Designing a nanobody against a Haliotis thioredoxin-like protein

The target is a thioredoxin-like protein from Haliotis, possibly a single domain of it: MRHVRTRVDFDESLAVNHGKLVVVDFYRDGCPACKEMTPFLEFLSKDFMYRDIVFLKVNVDVNQETATACNVTFLPTFKFYRSRREVDQIEGADQSQLVAKIQKHM

The starting nanobody, numbered sequentially rather than by an antibody scheme, is: QVQLQESGGGLVQPGGSLRLSCAASGFPIDSANMGWFRQAPGKEREFVAASFWYDGSTNYADSVKGRFTISTDNAKNTVYLQMNSLNSGDTAVYYCAAASLASWNTFRRENVNYWGQGTQVTVSS

All structures and effects on binding here are computational predictions, not measurements.

The first candidate carries L101→F in CDR3, a probable severe impairment. The binder's L101 rests against target F43 and D47, and its backbone hydrogen-bonds to D47. With phenylalanine there, no reliable complex emerges. The side chain is still hydrophobic, and the old contacts do not explain the loss. The starting design remains the incumbent, the best so far.

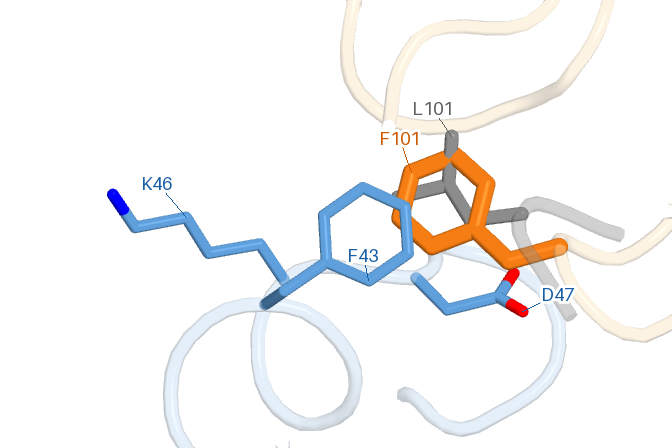
L101→F is shown near target F43, K46 and D47, with the old side chain gray, the new one orange and target residues blue. Only one of the repeated predictions is pictured each time, with dashes for its possible hydrogen bonds; only those that persist from model to model count as bonds in the text.

Together, W53→Y, A98→I and N113→R are predicted to render the binder far less potent than the incumbent. W53 in CDR2 lies against target F43, while in CDR3 N113 contacts target M49 and A98 only grazes it. The candidate has no dependable placement. Two larger side chains could crowd M49, but the blame cannot be divided among the mutations.

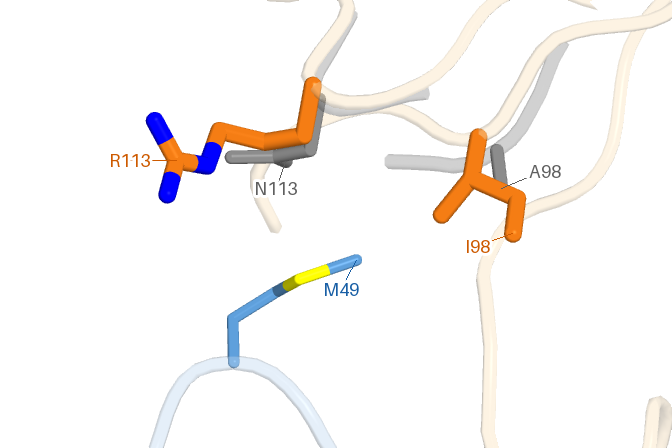
N113→R and A98→I are overlaid on the earlier pose beside target M49.

Next come F27→K, S100→D and Y114→F, and the predicted outcome is a steep decline. F27 in CDR1 and Y114 in CDR3 both contact target F48, with Y114 also reaching M49. The binder's S100 touches M49 and hydrogen-bonds to target D47. No convincing complex forms in the prediction. Lysine brings charge to a hydrophobic contact and aspartate may repel D47, though neither is tested alone.

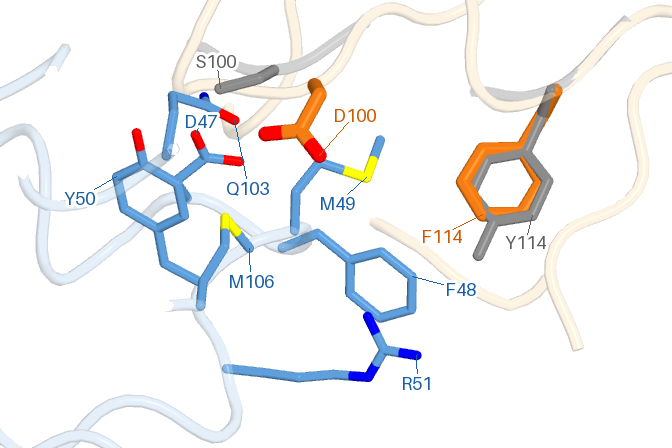
S100→D and Y114→F are overlaid on the earlier pose near target D47, F48, M49 and Y50.

On its own, F27→M raises predicted binding. Methionine keeps the contact with target F48, and the binder's L101 gains one with target K46. A flexible hydrophobic chain may fit against the F48 ring more easily than a second rigid ring does. This candidate becomes the incumbent.

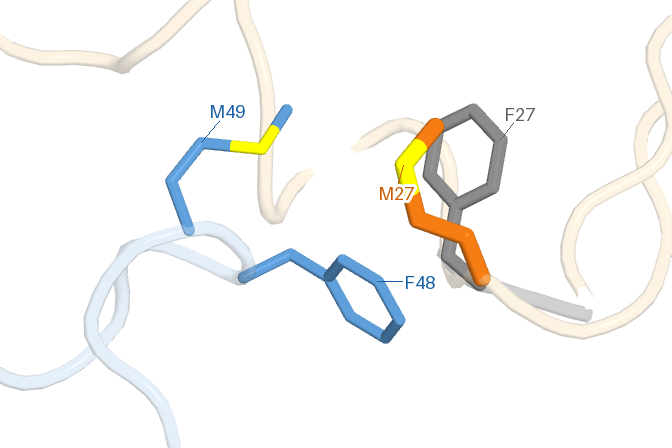
F27→M is shown beside target F48 and M49.

The A32→L mutation in CDR1 seems to hurt predicted binding badly. The binder's alanine only brushes target M49, and the leucine version cannot be placed with confidence. A light contact does not always mean spare room, and leucine may disturb the loop or crowd the target.

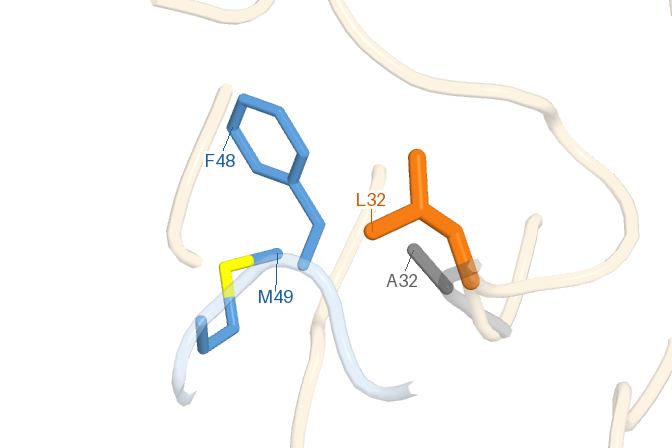
A32→L is overlaid on the earlier pose near target F48 and M49.

Given M27→T, the binder is expected to bind much worse. Its methionine lies against target F48, whereas threonine leaves the binding geometry uncertain. Short, branched and partly polar, threonine probably cannot cover the ring as methionine or phenylalanine can.

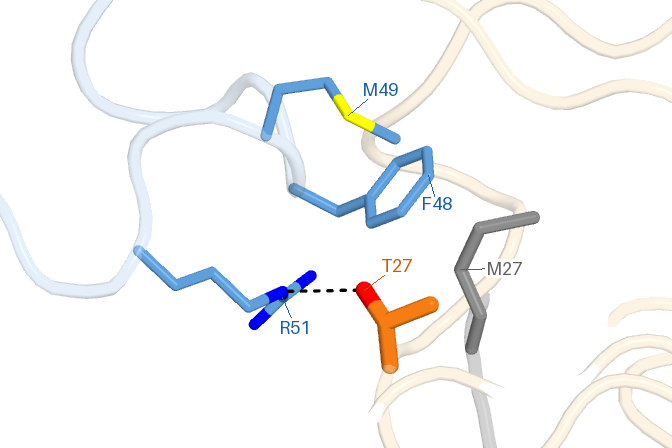
M27→T is shown near target F48, M49 and R51.

W53→Y, now tried alone, is a probable large impairment. Tryptophan sits against target F43, but tyrosine hardly reaches it. The binder's neighboring Y54 also loses target F40, and a new contact between binder P28 and target F48 does not compensate. The broad double ring of tryptophan appears to hold CDR2 against this helix in a way that tyrosine cannot.

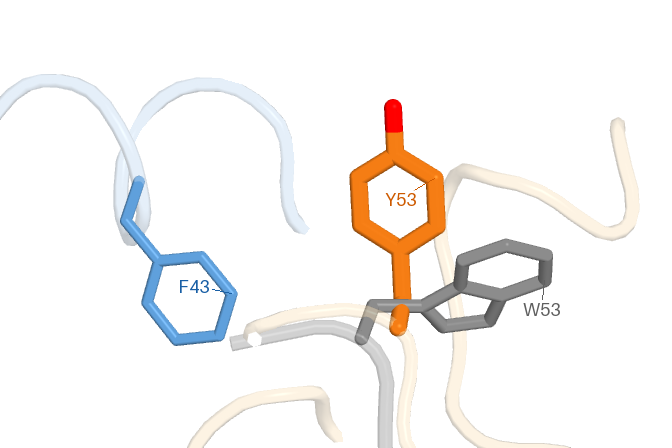
W53→Y is shown beside target F43.

L101→F, this time in the design carrying M27, is predicted to render the binder more potent. Leucine contacts target F43, K46 and D47. Phenylalanine instead settles among target F40, F43, L44 and V99, a hydrophobic patch well suited to a ring. Its backbone keeps the hydrogen bond to D47 and adds bonds to target Y50 and Q103.

The rest of the interface adjusts. Binder W53 gains target K46 and D47, and binder P28 gains F48. Meanwhile binder S31 stops packing against F48, Y54 loses F40, and S100 loses its hydrogen bond to D47. This candidate becomes the incumbent. The same mutation fared very poorly with F27 present, so a prediction for one background need not hold in another.

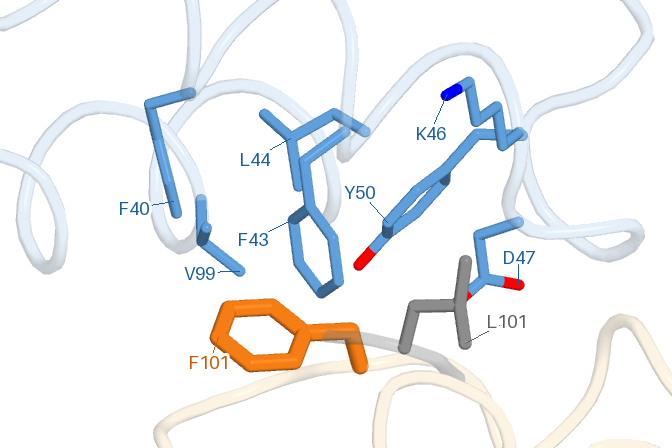
L101→F is shown among target F40, F43, L44, D47, Y50 and V99.

The binder next receives F101→I, and predicted binding falls sharply. The ring's contacts with target F40, F43, L44 and V99 give way to no trustworthy pose. Hydrophobicity alone is evidently insufficient. Isoleucine branches close to the backbone, which may limit its reach or strain the backbone hydrogen bonds.

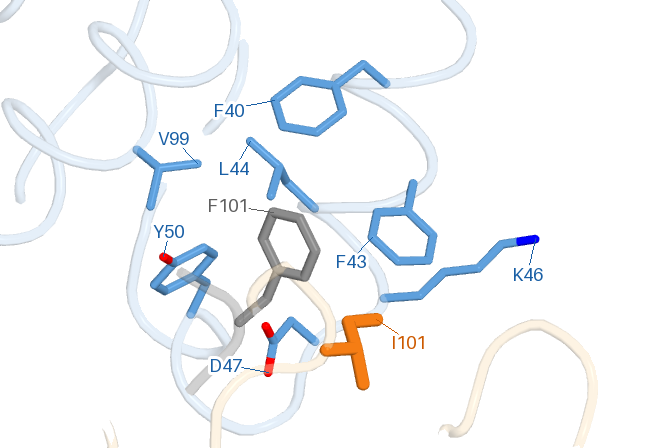
F101→I is shown among target F40, F43, L44, D47, Y50 and V99.

Here A99→D in CDR3 greatly lowers predicted binding. The binder's alanine just skims target M49, and with aspartate the complex is unresolved. A charge beside that methionine may lose its surrounding water without finding a partner, or it may reshape the loop.

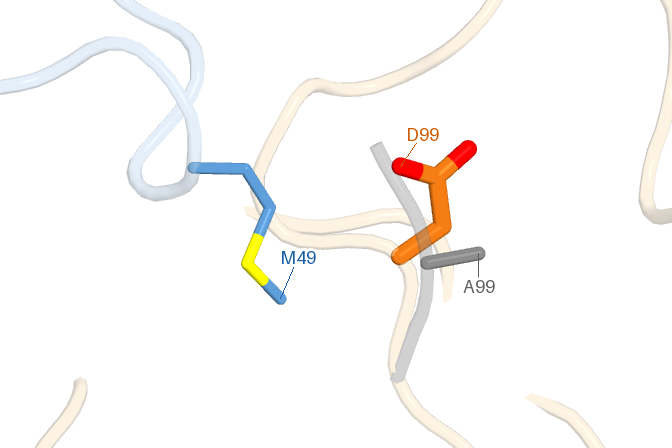
A99→D is overlaid on the earlier pose beside target M49.

The combination of S31→D, Y54→V and F101→S seems to hurt heavily in the prediction. S31 in CDR1 makes a backbone-to-backbone hydrogen bond with target F48, Y54 contacts target F43, and F101 occupies the hydrophobic patch. The candidate finds no credible pose. Losing two aromatic rings is a plausible cause, but the individual effects are unknown.

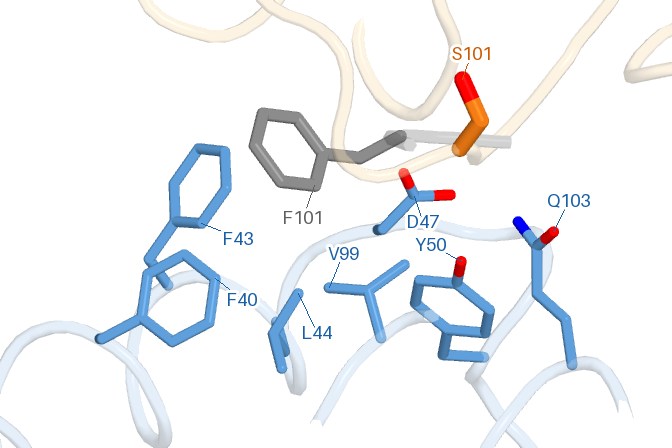
F101→S is overlaid on the earlier pose among target F40, F43, L44 and V99.

With G26→F, A102→T and R109→E, the binder is predicted to bind better. Before and after, position 26 in CDR1 only grazes target F48. In CDR3, position 102 only grazes target V99 and Q103, and position 109 has no lasting contact. Binder S31 regains its packing against F48, while hydrogen bonds disappear from binder F101 and N111 to Q103, and from binder W104 to target Q95. These contacts do not readily explain the gain, and no single mutation can take credit. All three pass into the new incumbent.

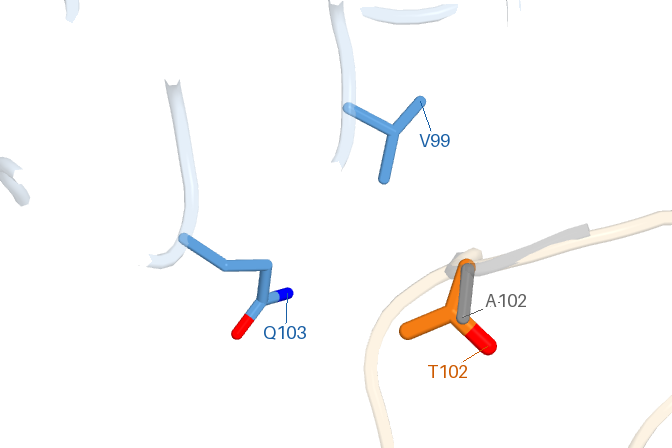
A102→T is shown beside target V99 and Q103.

The set S31→E, W53→Y and S100→L is a probable major impairment. The binder's S31 bonds to and rests against target F48. W53 now spans target F43, K46 and D47, hydrogen-bonding to the last, while S100 contacts target M49 and Y50 and hydrogen-bonds to Q103. No reliable complex remains. W53→Y was already damaging alone in an earlier background, and leucine lacks serine's hydroxyl, so several causes are possible.

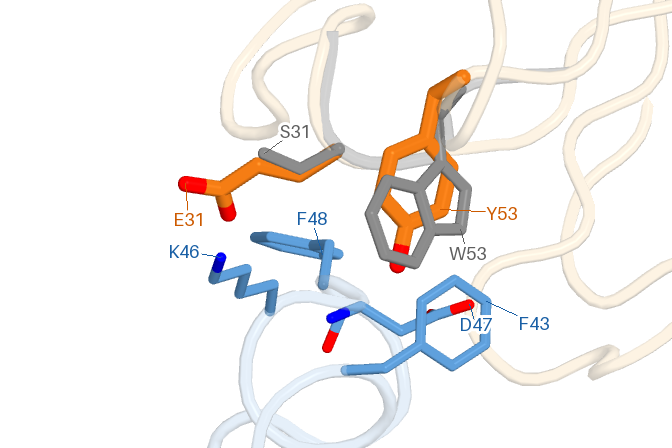
S31→E and W53→Y are overlaid on the earlier pose near target F43, K46, D47 and F48.

A99→E, F101→W and N113→V together are expected to render the binder far less potent. Binder A99 and N113 both border target M49, the former only lightly, and F101 sits in the hydrophobic patch. The candidate's placement is uncertain. Tryptophan might be too bulky, but an acid at 99 has already fared badly alone, so this says little about tryptophan itself.

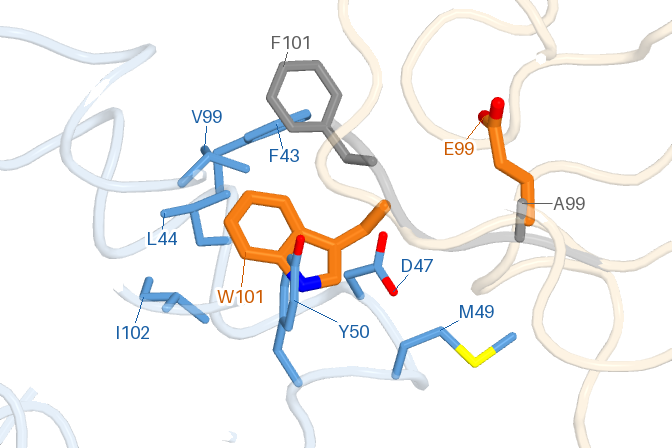
F101→W and A99→E are overlaid on the earlier pose near target F43, L44, M49 and V99.

Another candidate combines D30→S, W53→A and W104→Y, with a large predicted decline. D30 in CDR1 has no persistent target contact, but W53 covers target F43, K46 and D47, and W104 in CDR3 lies against target F40 and F43. No dependable pose is found. Shrinking both tryptophans probably strips cover from these target rings, although their shares cannot be separated.

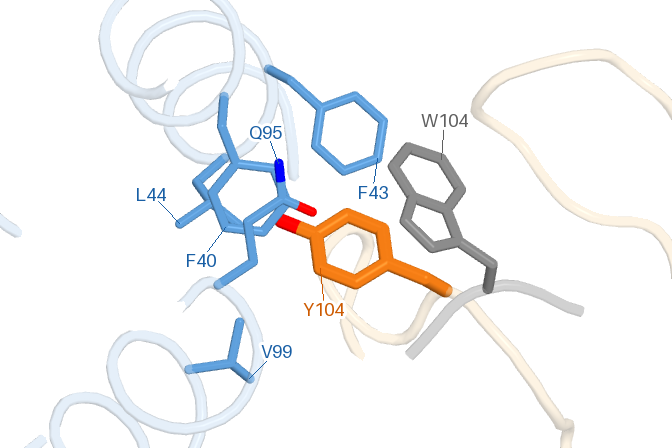
W104→Y is overlaid on the earlier pose near target F40, F43, L44, Q95 and V99.

The reversion M27→F lowers predicted binding. Both side chains contact target F48, so any difference presumably lies in the quality of the fit. The preference for methionine at this binder position now appears in two backgrounds, and the incumbent keeps it.

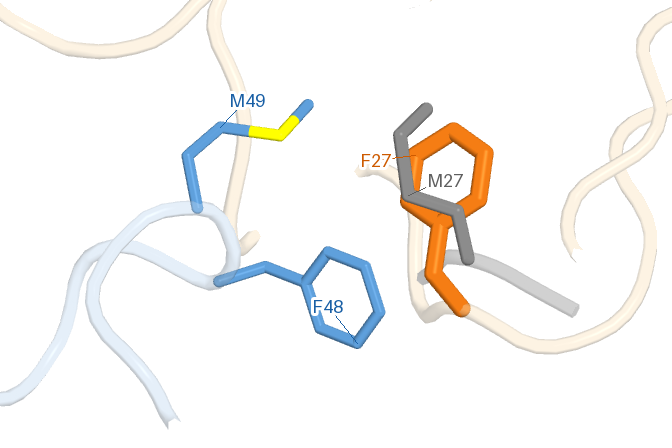
M27→F is shown beside target F48 and M49.

The Y114→F mutation seems to do essentially nothing to predicted binding. Either ring rests against target M49, suggesting that the tyrosine hydroxyl contributes little. The incumbent retains Y114.

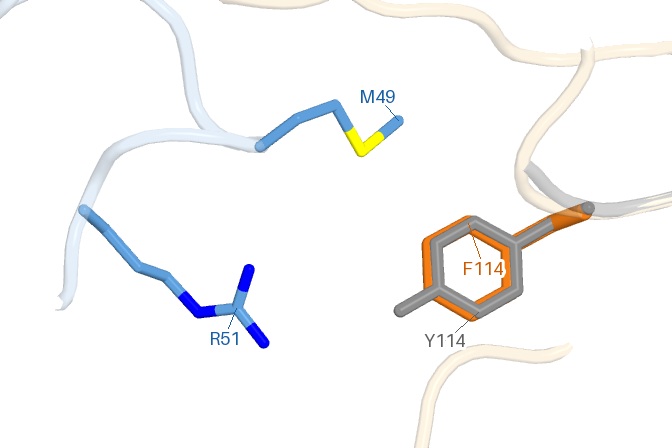
Y114→F is shown near target M49 and R51.

Given F101→M, the binder is expected to bind about as well as before. Methionine keeps target F40, F43 and L44 and the backbone hydrogen bonds to D47 and Y50, but gives up V99. Binder T102 takes up V99 and W104 gains target P39, while S31 loses its packing against F48 and S100 its hydrogen bond to Q103. The patch apparently accepts a long, flexible hydrophobic chain as well as a ring. With no gain, F101 stays.

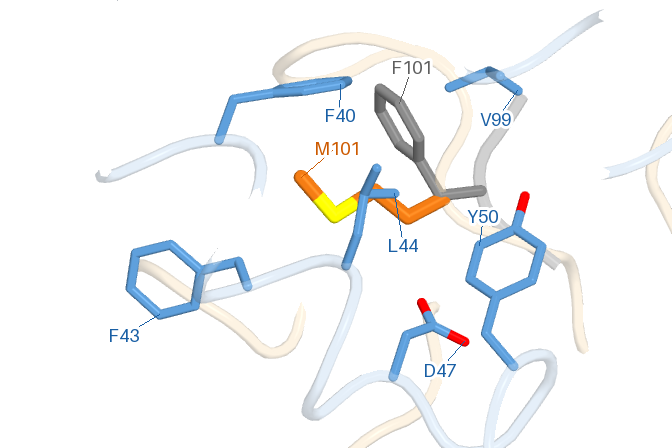
F101→M is shown among target F40, F43, L44, D47, Y50 and V99.

W53→F, Y54→F and S100→D together are a probable severe impairment. Both CDR2 residues contact target F43, W53 also hydrogen-bonds to target D47, and S100 lies against target M49 and Y50 while bonding to Q103. The complex can no longer be modelled convincingly. Phenylalanine cannot donate tryptophan's hydrogen bond, and aspartate adds charge near D47, but neither effect is isolated.

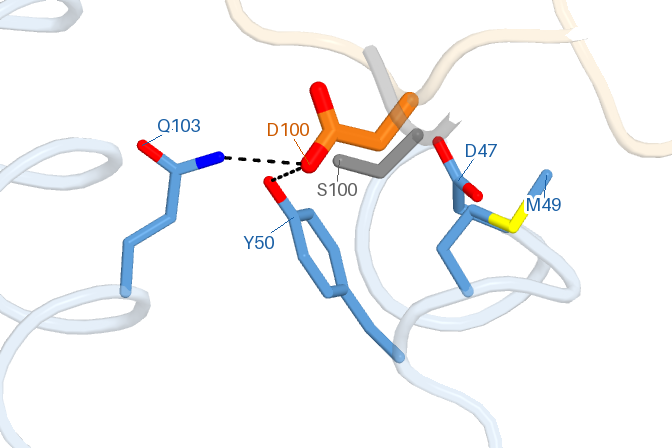
S100→D is overlaid on the earlier pose near target D47, M49, Y50 and Q103.

The best design overall carries G26→F, F27→M, L101→F, A102→T and R109→E. It is predicted to bind far better than the starting nanobody, with a confidently modelled interface. Its sequence is: QVQLQESGGGLVQPGGSLRLSCAASFMPIDSANMGWFRQAPGKEREFVAASFWYDGSTNYADSVKGRFTISTDNAKNTVYLQMNSLNSGDTAVYYCAAASFTSWNTFREENVNYWGQGTQVTVSS

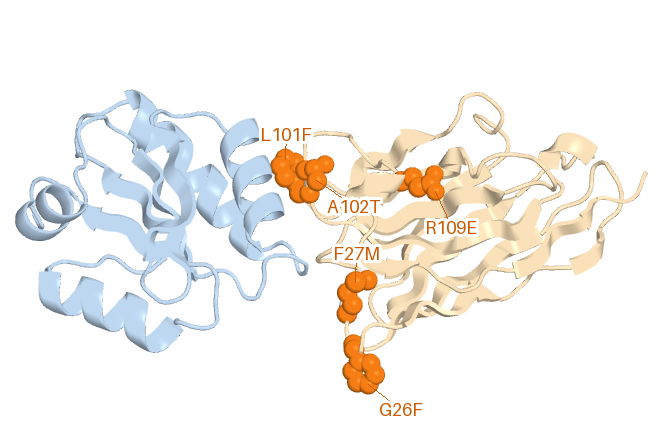
The final complex shows the target in pale blue, the binder in pale orange and the side chains that differ from the start as orange spheres.

The predictions favor a binder that covers two hydrophobic areas of this target. The helical patch of F40, F43, L44 and V99 takes phenylalanine or methionine at binder position 101, whose backbone bonds to target D47 and Y50. Binder W53, Y54 and W104 flank it, and tryptophan at 53 is clearly preferred to tyrosine. On the adjoining target loop, F48 is held by binder V2, M27, P28 and the backbone hydrogen bond from S31, with methionine the best residue tried at 27. Target M49 is covered by binder S100, N113 and a ring at 114, either tyrosine or phenylalanine.

The predictions disfavor threonine at binder position 27, isoleucine at 101, leucine in place of the small A32, and aspartate in place of A99. Replacements of S31 and S100 appear only in poorly faring combinations, so keeping both serines is a cautious choice rather than a demonstrated requirement.